# Mutating a nanobody against a DUF3617 protein

Our target was a DUF3617 domain-containing protein from the Telluria group: MLKLPLQLAALSLAGGAGAGDSEPGPYKKAATTYRIYGGSLGDPTVPTVKNKKVAISMEGQAARELFEEIGPDKHDPCMEGSGTRVRFRDKGNVMCSRSKEGEYVCSFGFDLRDGKSIGGSLC

Our starting nanobody, numbered sequentially along its chain, was: EVQLVESGGGVVQPGGSLRLSCAASGFTISTNIGFWYRQAAGIERELIASIFPAGGTKYADSVKGRFTISRDNSENTMYLQMNSLRAEDTGLYYCVKAEPNPPPPYFPDQVWGQGTLVTVSS

Computed backbone of the complex, before any changes:
Amino acid sequence: MLKLPLQLAALSLAGGAGAGDSEPGPYKKAATTYRIYGGSLGDPTVPTVKNKKVAISMEGQAARELFEEIGPDKHDPCMEGSGTRVRFRDKGNVMCSRSKEGEYVCSFGFDLRDGKSIGGSLC
Amino acid sequence: EVQLVESGGGVVQPGGSLRLSCAASGFTISTNIGFWYRQAAGIERELIASIFPAGGTKYADSVKGRFTISRDNSENTMYLQMNSLRAEDTGLYYCVKAEPNPPPPYFPDQVWGQGTLVTVSS
């Protein structure tokens, strides 16, 4: 049984047994694939010192959790008519989708020269 | 067997217009993603316009409002209407076919045409 000091009686229990979501959960594994590339996402080349990027695709429960956090659904011409729901931030640079069959995927990417977010999907 | 053949390139003055055509064979254009890329000398290829199976479109900011991608499914042909042309629009223009709904990691297989040259000069 967690005993709370009197001075904290008006506060939620921090890290106590059976407490609700007062803390973020632990780190979890995420299923990902990635590609380090140069050029553009639709025309990738061998990376060079002056031109290198990464594209990352994440799926499974991790993608579902991210999809749930970045609502609401948005219109995406690539997925129009497919039944796929799309959510994104930063003009699609952080992008998650839920297929009609319930499969989740998220895409990200970075320019490796300066760390800027550049997206990870053509669609 | 799968081929894309661009045509309609040429020399045009600034402020002018051109319409590029992309004749497709060996596949059905309406069930694939269509892209237009361009490449100026010494620069990597730039994706400038996309058309998706359901008819939605996307454009790069550099061409938005001036260029229009379209297709004619009965002729199996994709088009790029280019208006208000500028000197910086000069380059090789490629049409590209990509598979819709690619599996992860979302890098669709693409087939490229050979390109048609557009020159915008006085």

Every structure and binding outcome here was computed, and none came from an assay.

## Round 1: Gly56Leu/Pro105Thr

With Gly56Leu/Pro105Thr, the nanobody was predicted to bind less strongly than the start, our first baseline. Gly56 in CDR2 had grazed target Pro77, and Pro105 in CDR3 had brushed target Thr33 and Ser57. The variant had no reliable pose, so the cause stayed unclear. We kept the start.

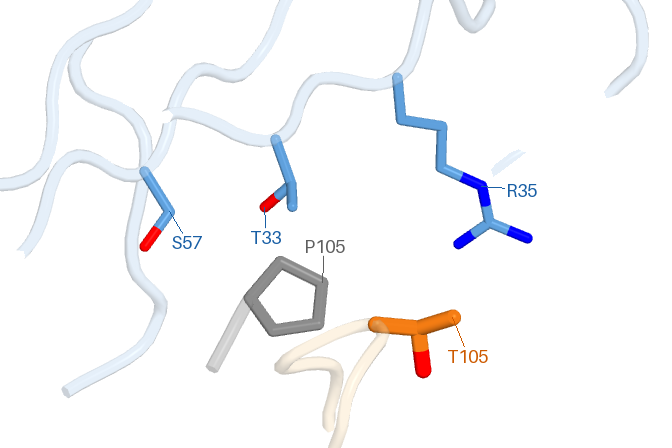
Pro105Thr overlaid on the earlier pose, with the old side chain gray, the new orange, and target Thr33, Arg35 and Ser57 blue. Each close-up shows one of several predicted models, with close polar atoms joined by dashes; only those that persist from model to model count as bonds in the text.

## Round 2: Ala54Val/Pro104Gln

For Ala54Val/Pro104Gln, the prediction was a loss of affinity. Ala54 in CDR2 had rested against target Glu80, while Pro104 in CDR3 scarcely reached target Val105. Branched valine may have crowded its neighbor, but the variant's placement was too uncertain to tell.

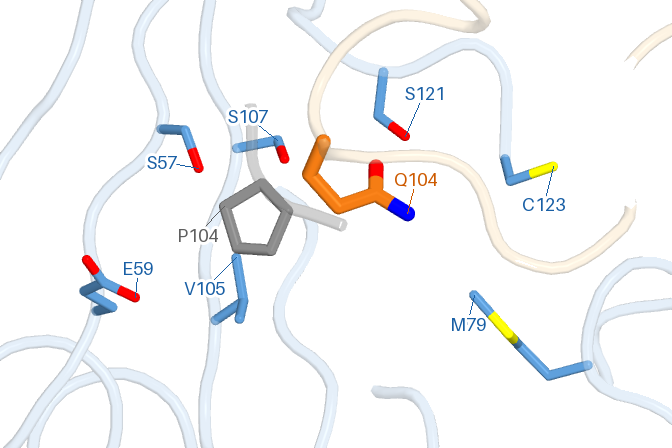
Pro104Gln overlaid on the earlier pose, with target Glu59, Val105 and Ser121.

## Round 3: Tyr106Phe/Phe107His

Against the baseline, Tyr106Phe/Phe107His gave a poorer predicted binder. In CDR3, Tyr106 had skimmed target Ser121 and Leu122, and Phe107 had nestled against target Arg35, Leu41 and Ala55. Polar histidine perhaps suited that partly greasy patch less well, though no dependable pose emerged.

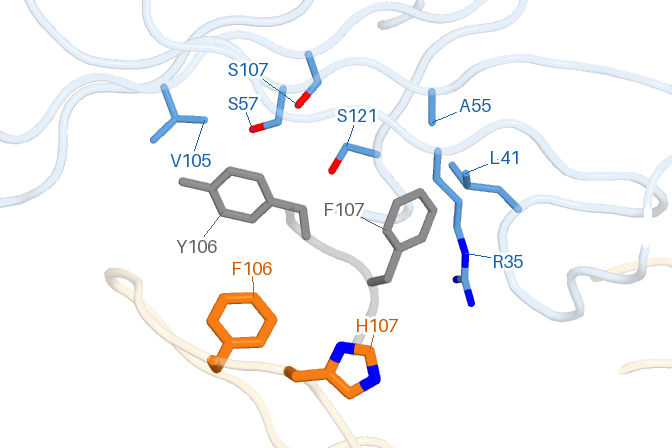
Tyr106Phe/Phe107His overlaid on the earlier pose, with target Arg35, Leu41, Ala55 and Ser121.

## Round 4: Phe52Leu

On its own, Phe52Leu appeared to disfavor modelled binding. This CDR2 ring had lain against target Pro77 and Cys78, whereas the leucine variant could not be placed confidently. Aromatic faces stack well on proline, so hydrophobicity alone was probably insufficient.

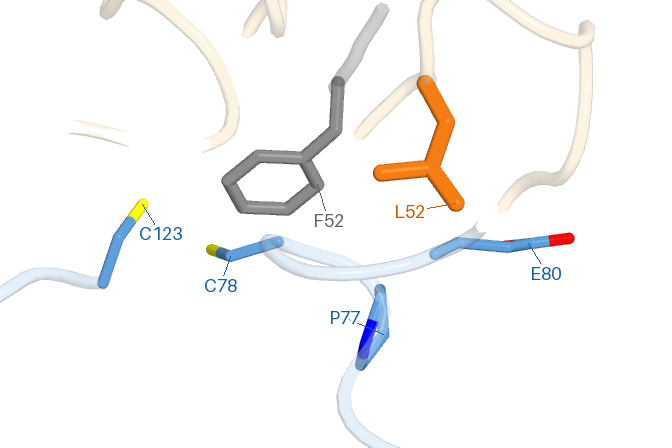
Phe52Leu with target Pro77, Cys78, Glu80 and Cys123.

## Round 5: Phe52Tyr/Pro104Arg

With Phe52Tyr/Pro104Arg, the nanobody was expected to bind more strongly, and it became the baseline. Tyr52 kept a ring against target Pro77 and Cys78 and also reached Cys123. Arg104 traded proline's faint contact with target Val105 for one with Ser121. This round could not separate their contributions.

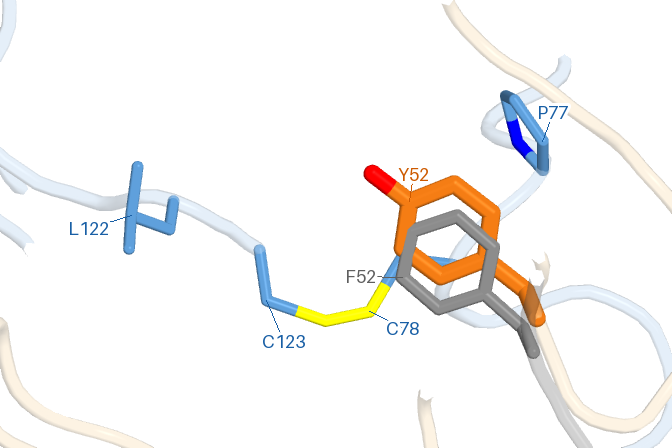
Phe52Tyr with target Pro77, Cys78, Leu122 and Cys123.

## Round 6: Tyr52Gln/Pro53Ala

Tyr52Gln/Pro53Ala brought a large predicted loss of affinity. The ring covering target Pro77, Cys78 and Cys123 was gone, and no trustworthy pose remained. Binder Pro53 had made no consistent contact, but may have held CDR2 in shape.

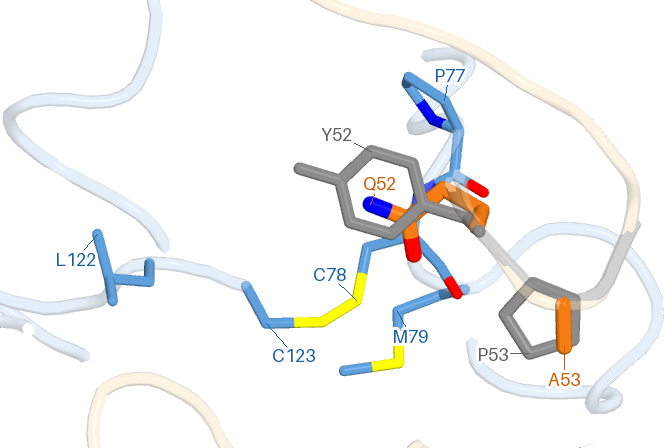
Tyr52Gln/Pro53Ala overlaid on the earlier pose, with target Pro77, Cys78 and Cys123.

## Round 7: Lys58Leu

As for Lys58Leu, it was modelled to bind far more loosely. Lys58 in CDR2 had formed a salt bridge with target Asp76 and leaned on Pro77. The variant's pose was uncertain, but leucine's inability to pair with an acid offered a likely explanation.

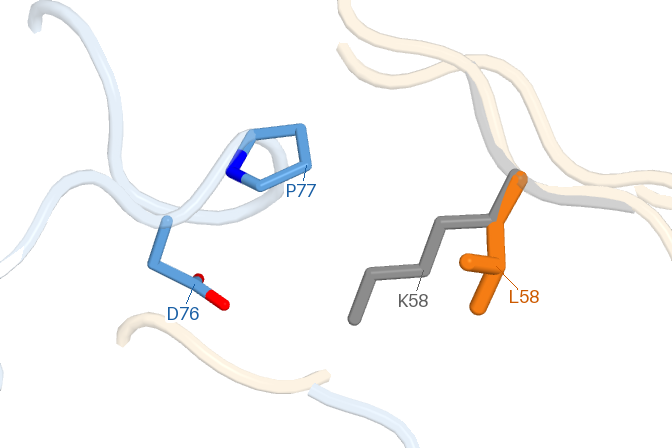
Lys58Leu overlaid on the earlier pose, with target Asp76 and Pro77.

## Round 8: Pro105Phe

Pro105Phe made a far better predicted binder and was carried forward. Proline had rested on target Ser57. Phenylalanine instead settled among target Met79, Met95, Cys96, Ser97, Val105, Ser107, Ser121 and Cys123, with a backbone hydrogen bond to Leu122. Binder Lys58 also gained contact with target Cys123. The large ring apparently filled a sulfur-rich pocket that proline had left unused.

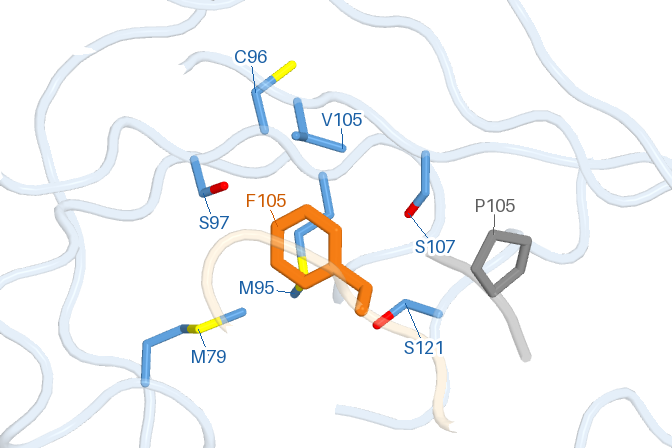
Pro105Phe, with the old binder overlaid on the new pose, among target Met79, Met95, Ser97 and Val105.

## Round 9: Gly56Ala/Phe107Trp

Together, Gly56Ala/Phe107Trp appeared to disfavor predicted binding heavily. Gly56 had lightly touched target Pro77, and Phe107 had by now moved against target Leu122. Either site may have lacked room for extra bulk, but no convincing pose showed which.

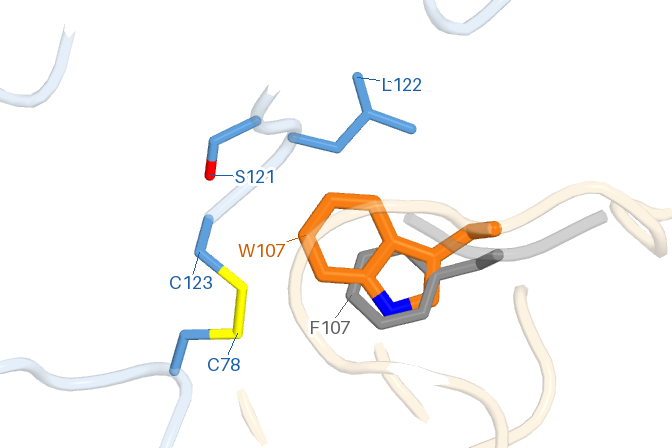
Phe107Trp overlaid on the earlier pose, with target Cys78, Leu122 and Cys123.

## Round 10: Arg104Gly/Phe105Leu

With Arg104Gly/Phe105Leu, the nanobody was predicted to bind far less strongly. Arg104's salt bridges to target Glu59 and Glu103, present in this baseline, gave way to a backbone hydrogen bond with Ser57. Leu105 merely grazed that same serine. Losing both the charge pairing and the buried ring plausibly explained the drop.

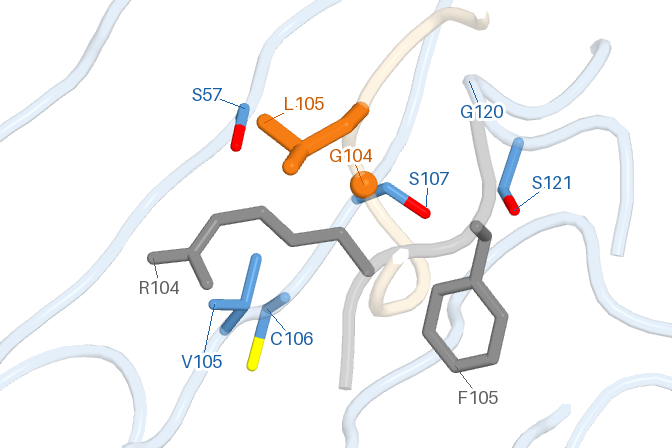
Arg104Gly/Phe105Leu, with the old binder overlaid on the new pose, beside target Ser57, Val105 and Ser121.

## Round 11: Tyr52Phe/Pro103Lys

For Tyr52Phe/Pro103Lys, computed affinity was about unchanged, and the baseline stood. Either ring covered target Pro77 and Cys78, suggesting that the hydroxyl mattered little here. Lys103 in CDR3 lost proline's backbone hydrogen bond to target Ser97 but formed salt bridges with Glu101 and Glu103. Binder Arg104 meanwhile lost its bridge to target Glu103, so the changes may have cancelled.

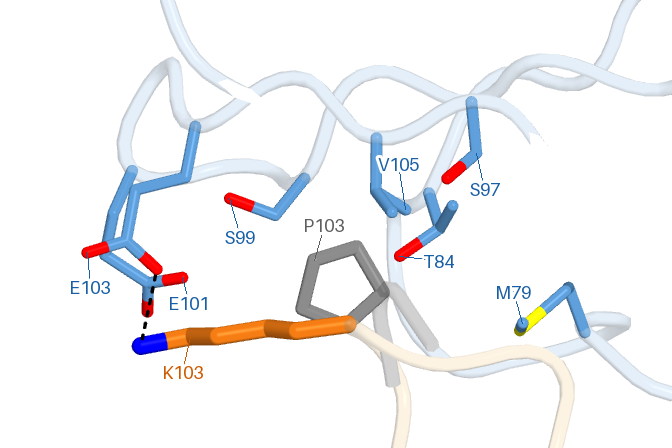
Pro103Lys with target Ser97, Ser99, Glu101 and Glu103.

## Round 12: Phe105Gln/Phe107Trp

As for Phe105Gln/Phe107Trp, modelled binding was far looser. The nanobody adopted a different pose, with Gln105 just brushing target Phe88, and Trp107 skimming target Pro77, Cys78 and Cys123 instead of resting on Leu122. Polar glutamine probably suited the methionine-lined pocket poorly, though tryptophan may have shared the blame.

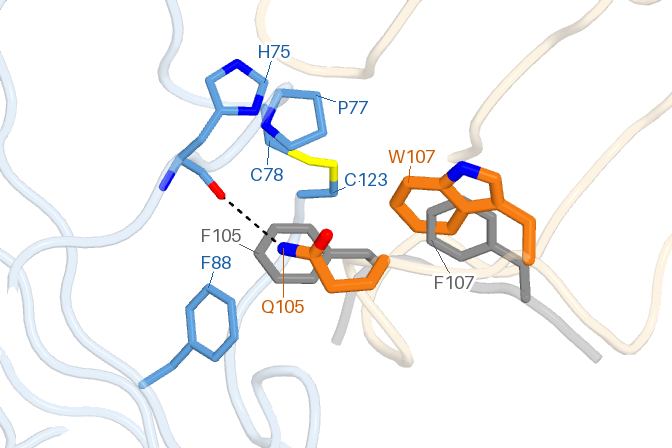
Phe105Gln/Phe107Trp, with the old binder overlaid on the new pose, beside target Pro77, Cys78, Phe88 and Cys123.

## Round 13: Pro103Ser/Phe107Val

Pro103Ser/Phe107Val left a better predicted binder, which became the baseline. Pro103 had pressed against target Ser99, Glu103 and Val105, whereas serine made only light contacts. Val107 sat on target Leu41 rather than Leu122.

Elsewhere, binder Ile33 met target Cys123 as binder Lys58 left it, and binder Glu44 and Asp61 formed salt bridges with target Lys53 and Lys91, respectively. The smaller residues may together have let the nanobody seat itself better.

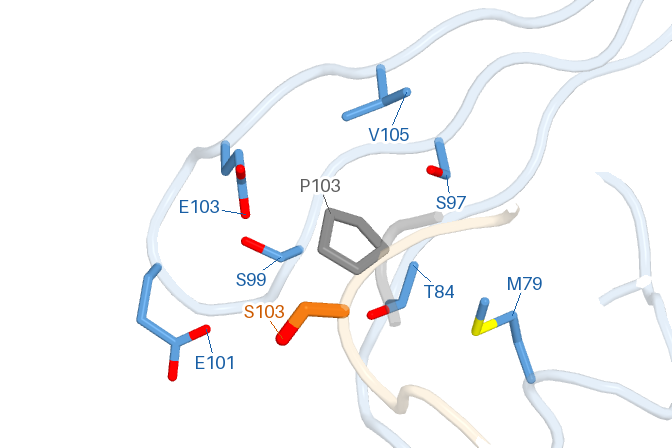
Pro103Ser with target Thr84, Ser97, Ser99 and Glu101.

## Round 14: Tyr106Leu

Taken alone, Tyr106Leu appeared to disfavor computed binding. Tyr106 had lain against target Cys123, its backbone hydrogen-bonded to those of target Leu122 and Cys123. Leucine only skimmed target Gly120 and Leu122. The ring probably helped align the two backbones, and contacts gained elsewhere did not compensate.

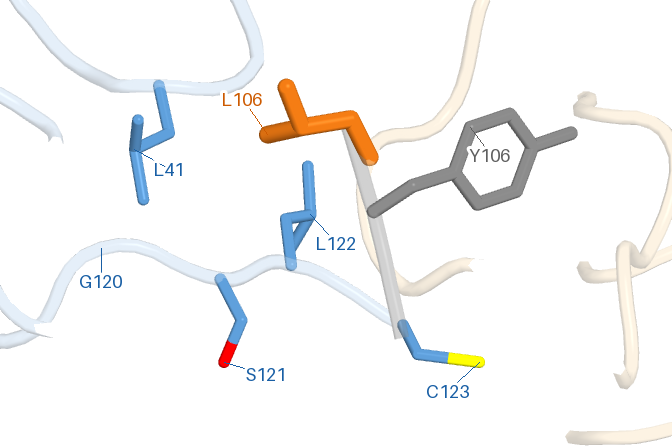
Tyr106Leu with target Gly120, Leu122 and Cys123.

## Round 15: Ser103Tyr/Pro108Phe

With Ser103Tyr/Pro108Phe, the nanobody was expected to bind far less strongly. Tyr103 gained packing against target Ser99 and Glu103, but Phe108 in CDR3 lost proline's light touch on target Leu122 and Cys123. The bridge from binder Asp61 to target Lys91 also vanished. The added bulk perhaps unseated the loop.

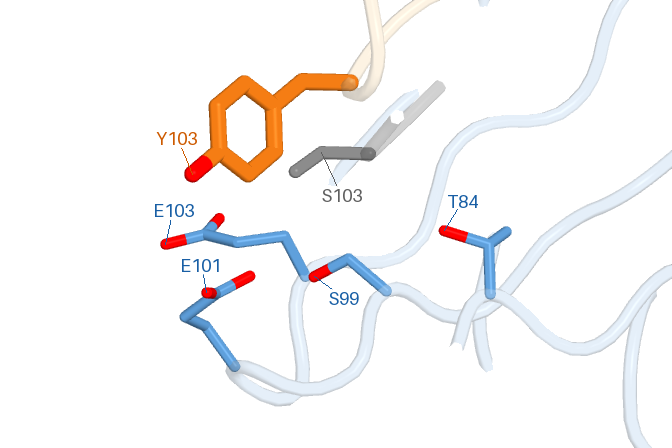
Ser103Tyr with target Thr84, Ser99, Glu101 and Glu103.

## Round 16: Ser103Met/Arg104Pro

For Ser103Met/Arg104Pro, the prediction was a steep loss of affinity. Met103 found no stable partner. Pro104 gave up arginine's salt bridge to target Glu59 and its contact with Val105, scarcely reaching Ser121. The lost charge and a stiffer backbone could both have contributed.

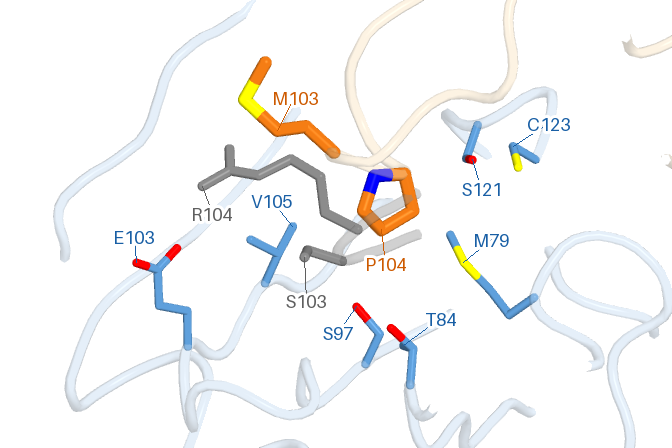
Ser103Met/Arg104Pro with target Glu103, Val105 and Ser121.

## Round 17: Phe105Met/Val107Leu

As for Phe105Met/Val107Leu, it was predicted to bind far more loosely. Met105 still met target Met79 and Met95 and gained a backbone hydrogen bond to Leu122, but lost the ring's reach to target Asp76, Cys78, Val86, Ser97 and Cys123. Leu107 lost hold of target Leu41. Both replacements were hydrophobic, so shape seemed to matter.

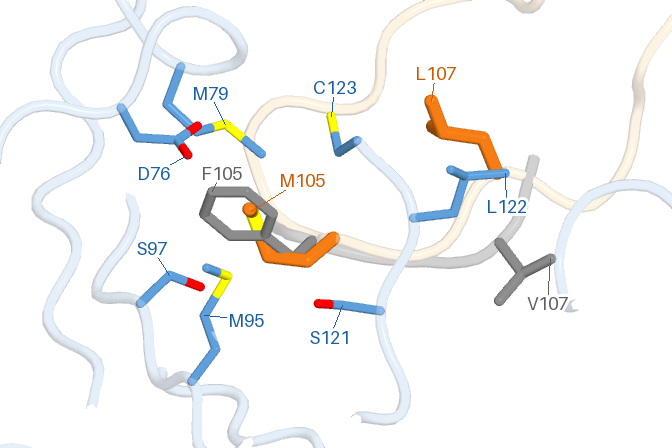
Phe105Met/Val107Leu with target Asp76, Met79, Met95 and Leu122.

## Phe52Tyr/Pro103Ser/Pro104Arg/Pro105Phe/Phe107Val

The best design overall came from round 13 and carried these five mutations. It had a confidently modelled interface and was predicted to bind far better than the start.

Its sequence was: EVQLVESGGGVVQPGGSLRLSCAASGFTISTNIGFWYRQAAGIERELIASIYPAGGTKYADSVKGRFTISRDNSENTMYLQMNSLRAEDTGLYYCVKAEPNPSRFYVPDQVWGQGTLVTVSS

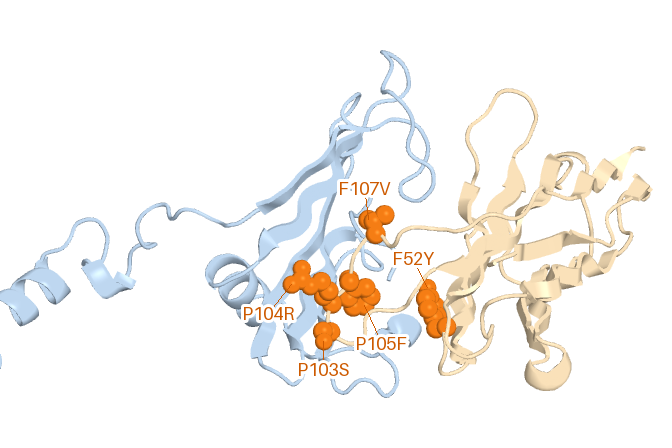
The whole final complex, with the target pale blue, the binder pale orange, and side chains that differ from the start as orange spheres.

So what did this target want? Above all, the predictions favored phenylalanine at binder position 105, filling the pocket around target Met79 and Met95. Beside it, they favored arginine at 104, facing target Glu59, and tyrosine at 106, lying along the target's C-terminus. In CDR2, they favored an aromatic ring at 52 over target Pro77 and Cys78, and a positive charge at 58 for target Asp76. Compact serine at 103 and valine at 107 were favored as a pair.

The predictions argued against leucine at binder positions 52, 58 and 106. On the less direct evidence of paired mutations, they also argued against removing the ring at 105 or the charge at 104, and against adding bulk at 54, 56, 107 or 108.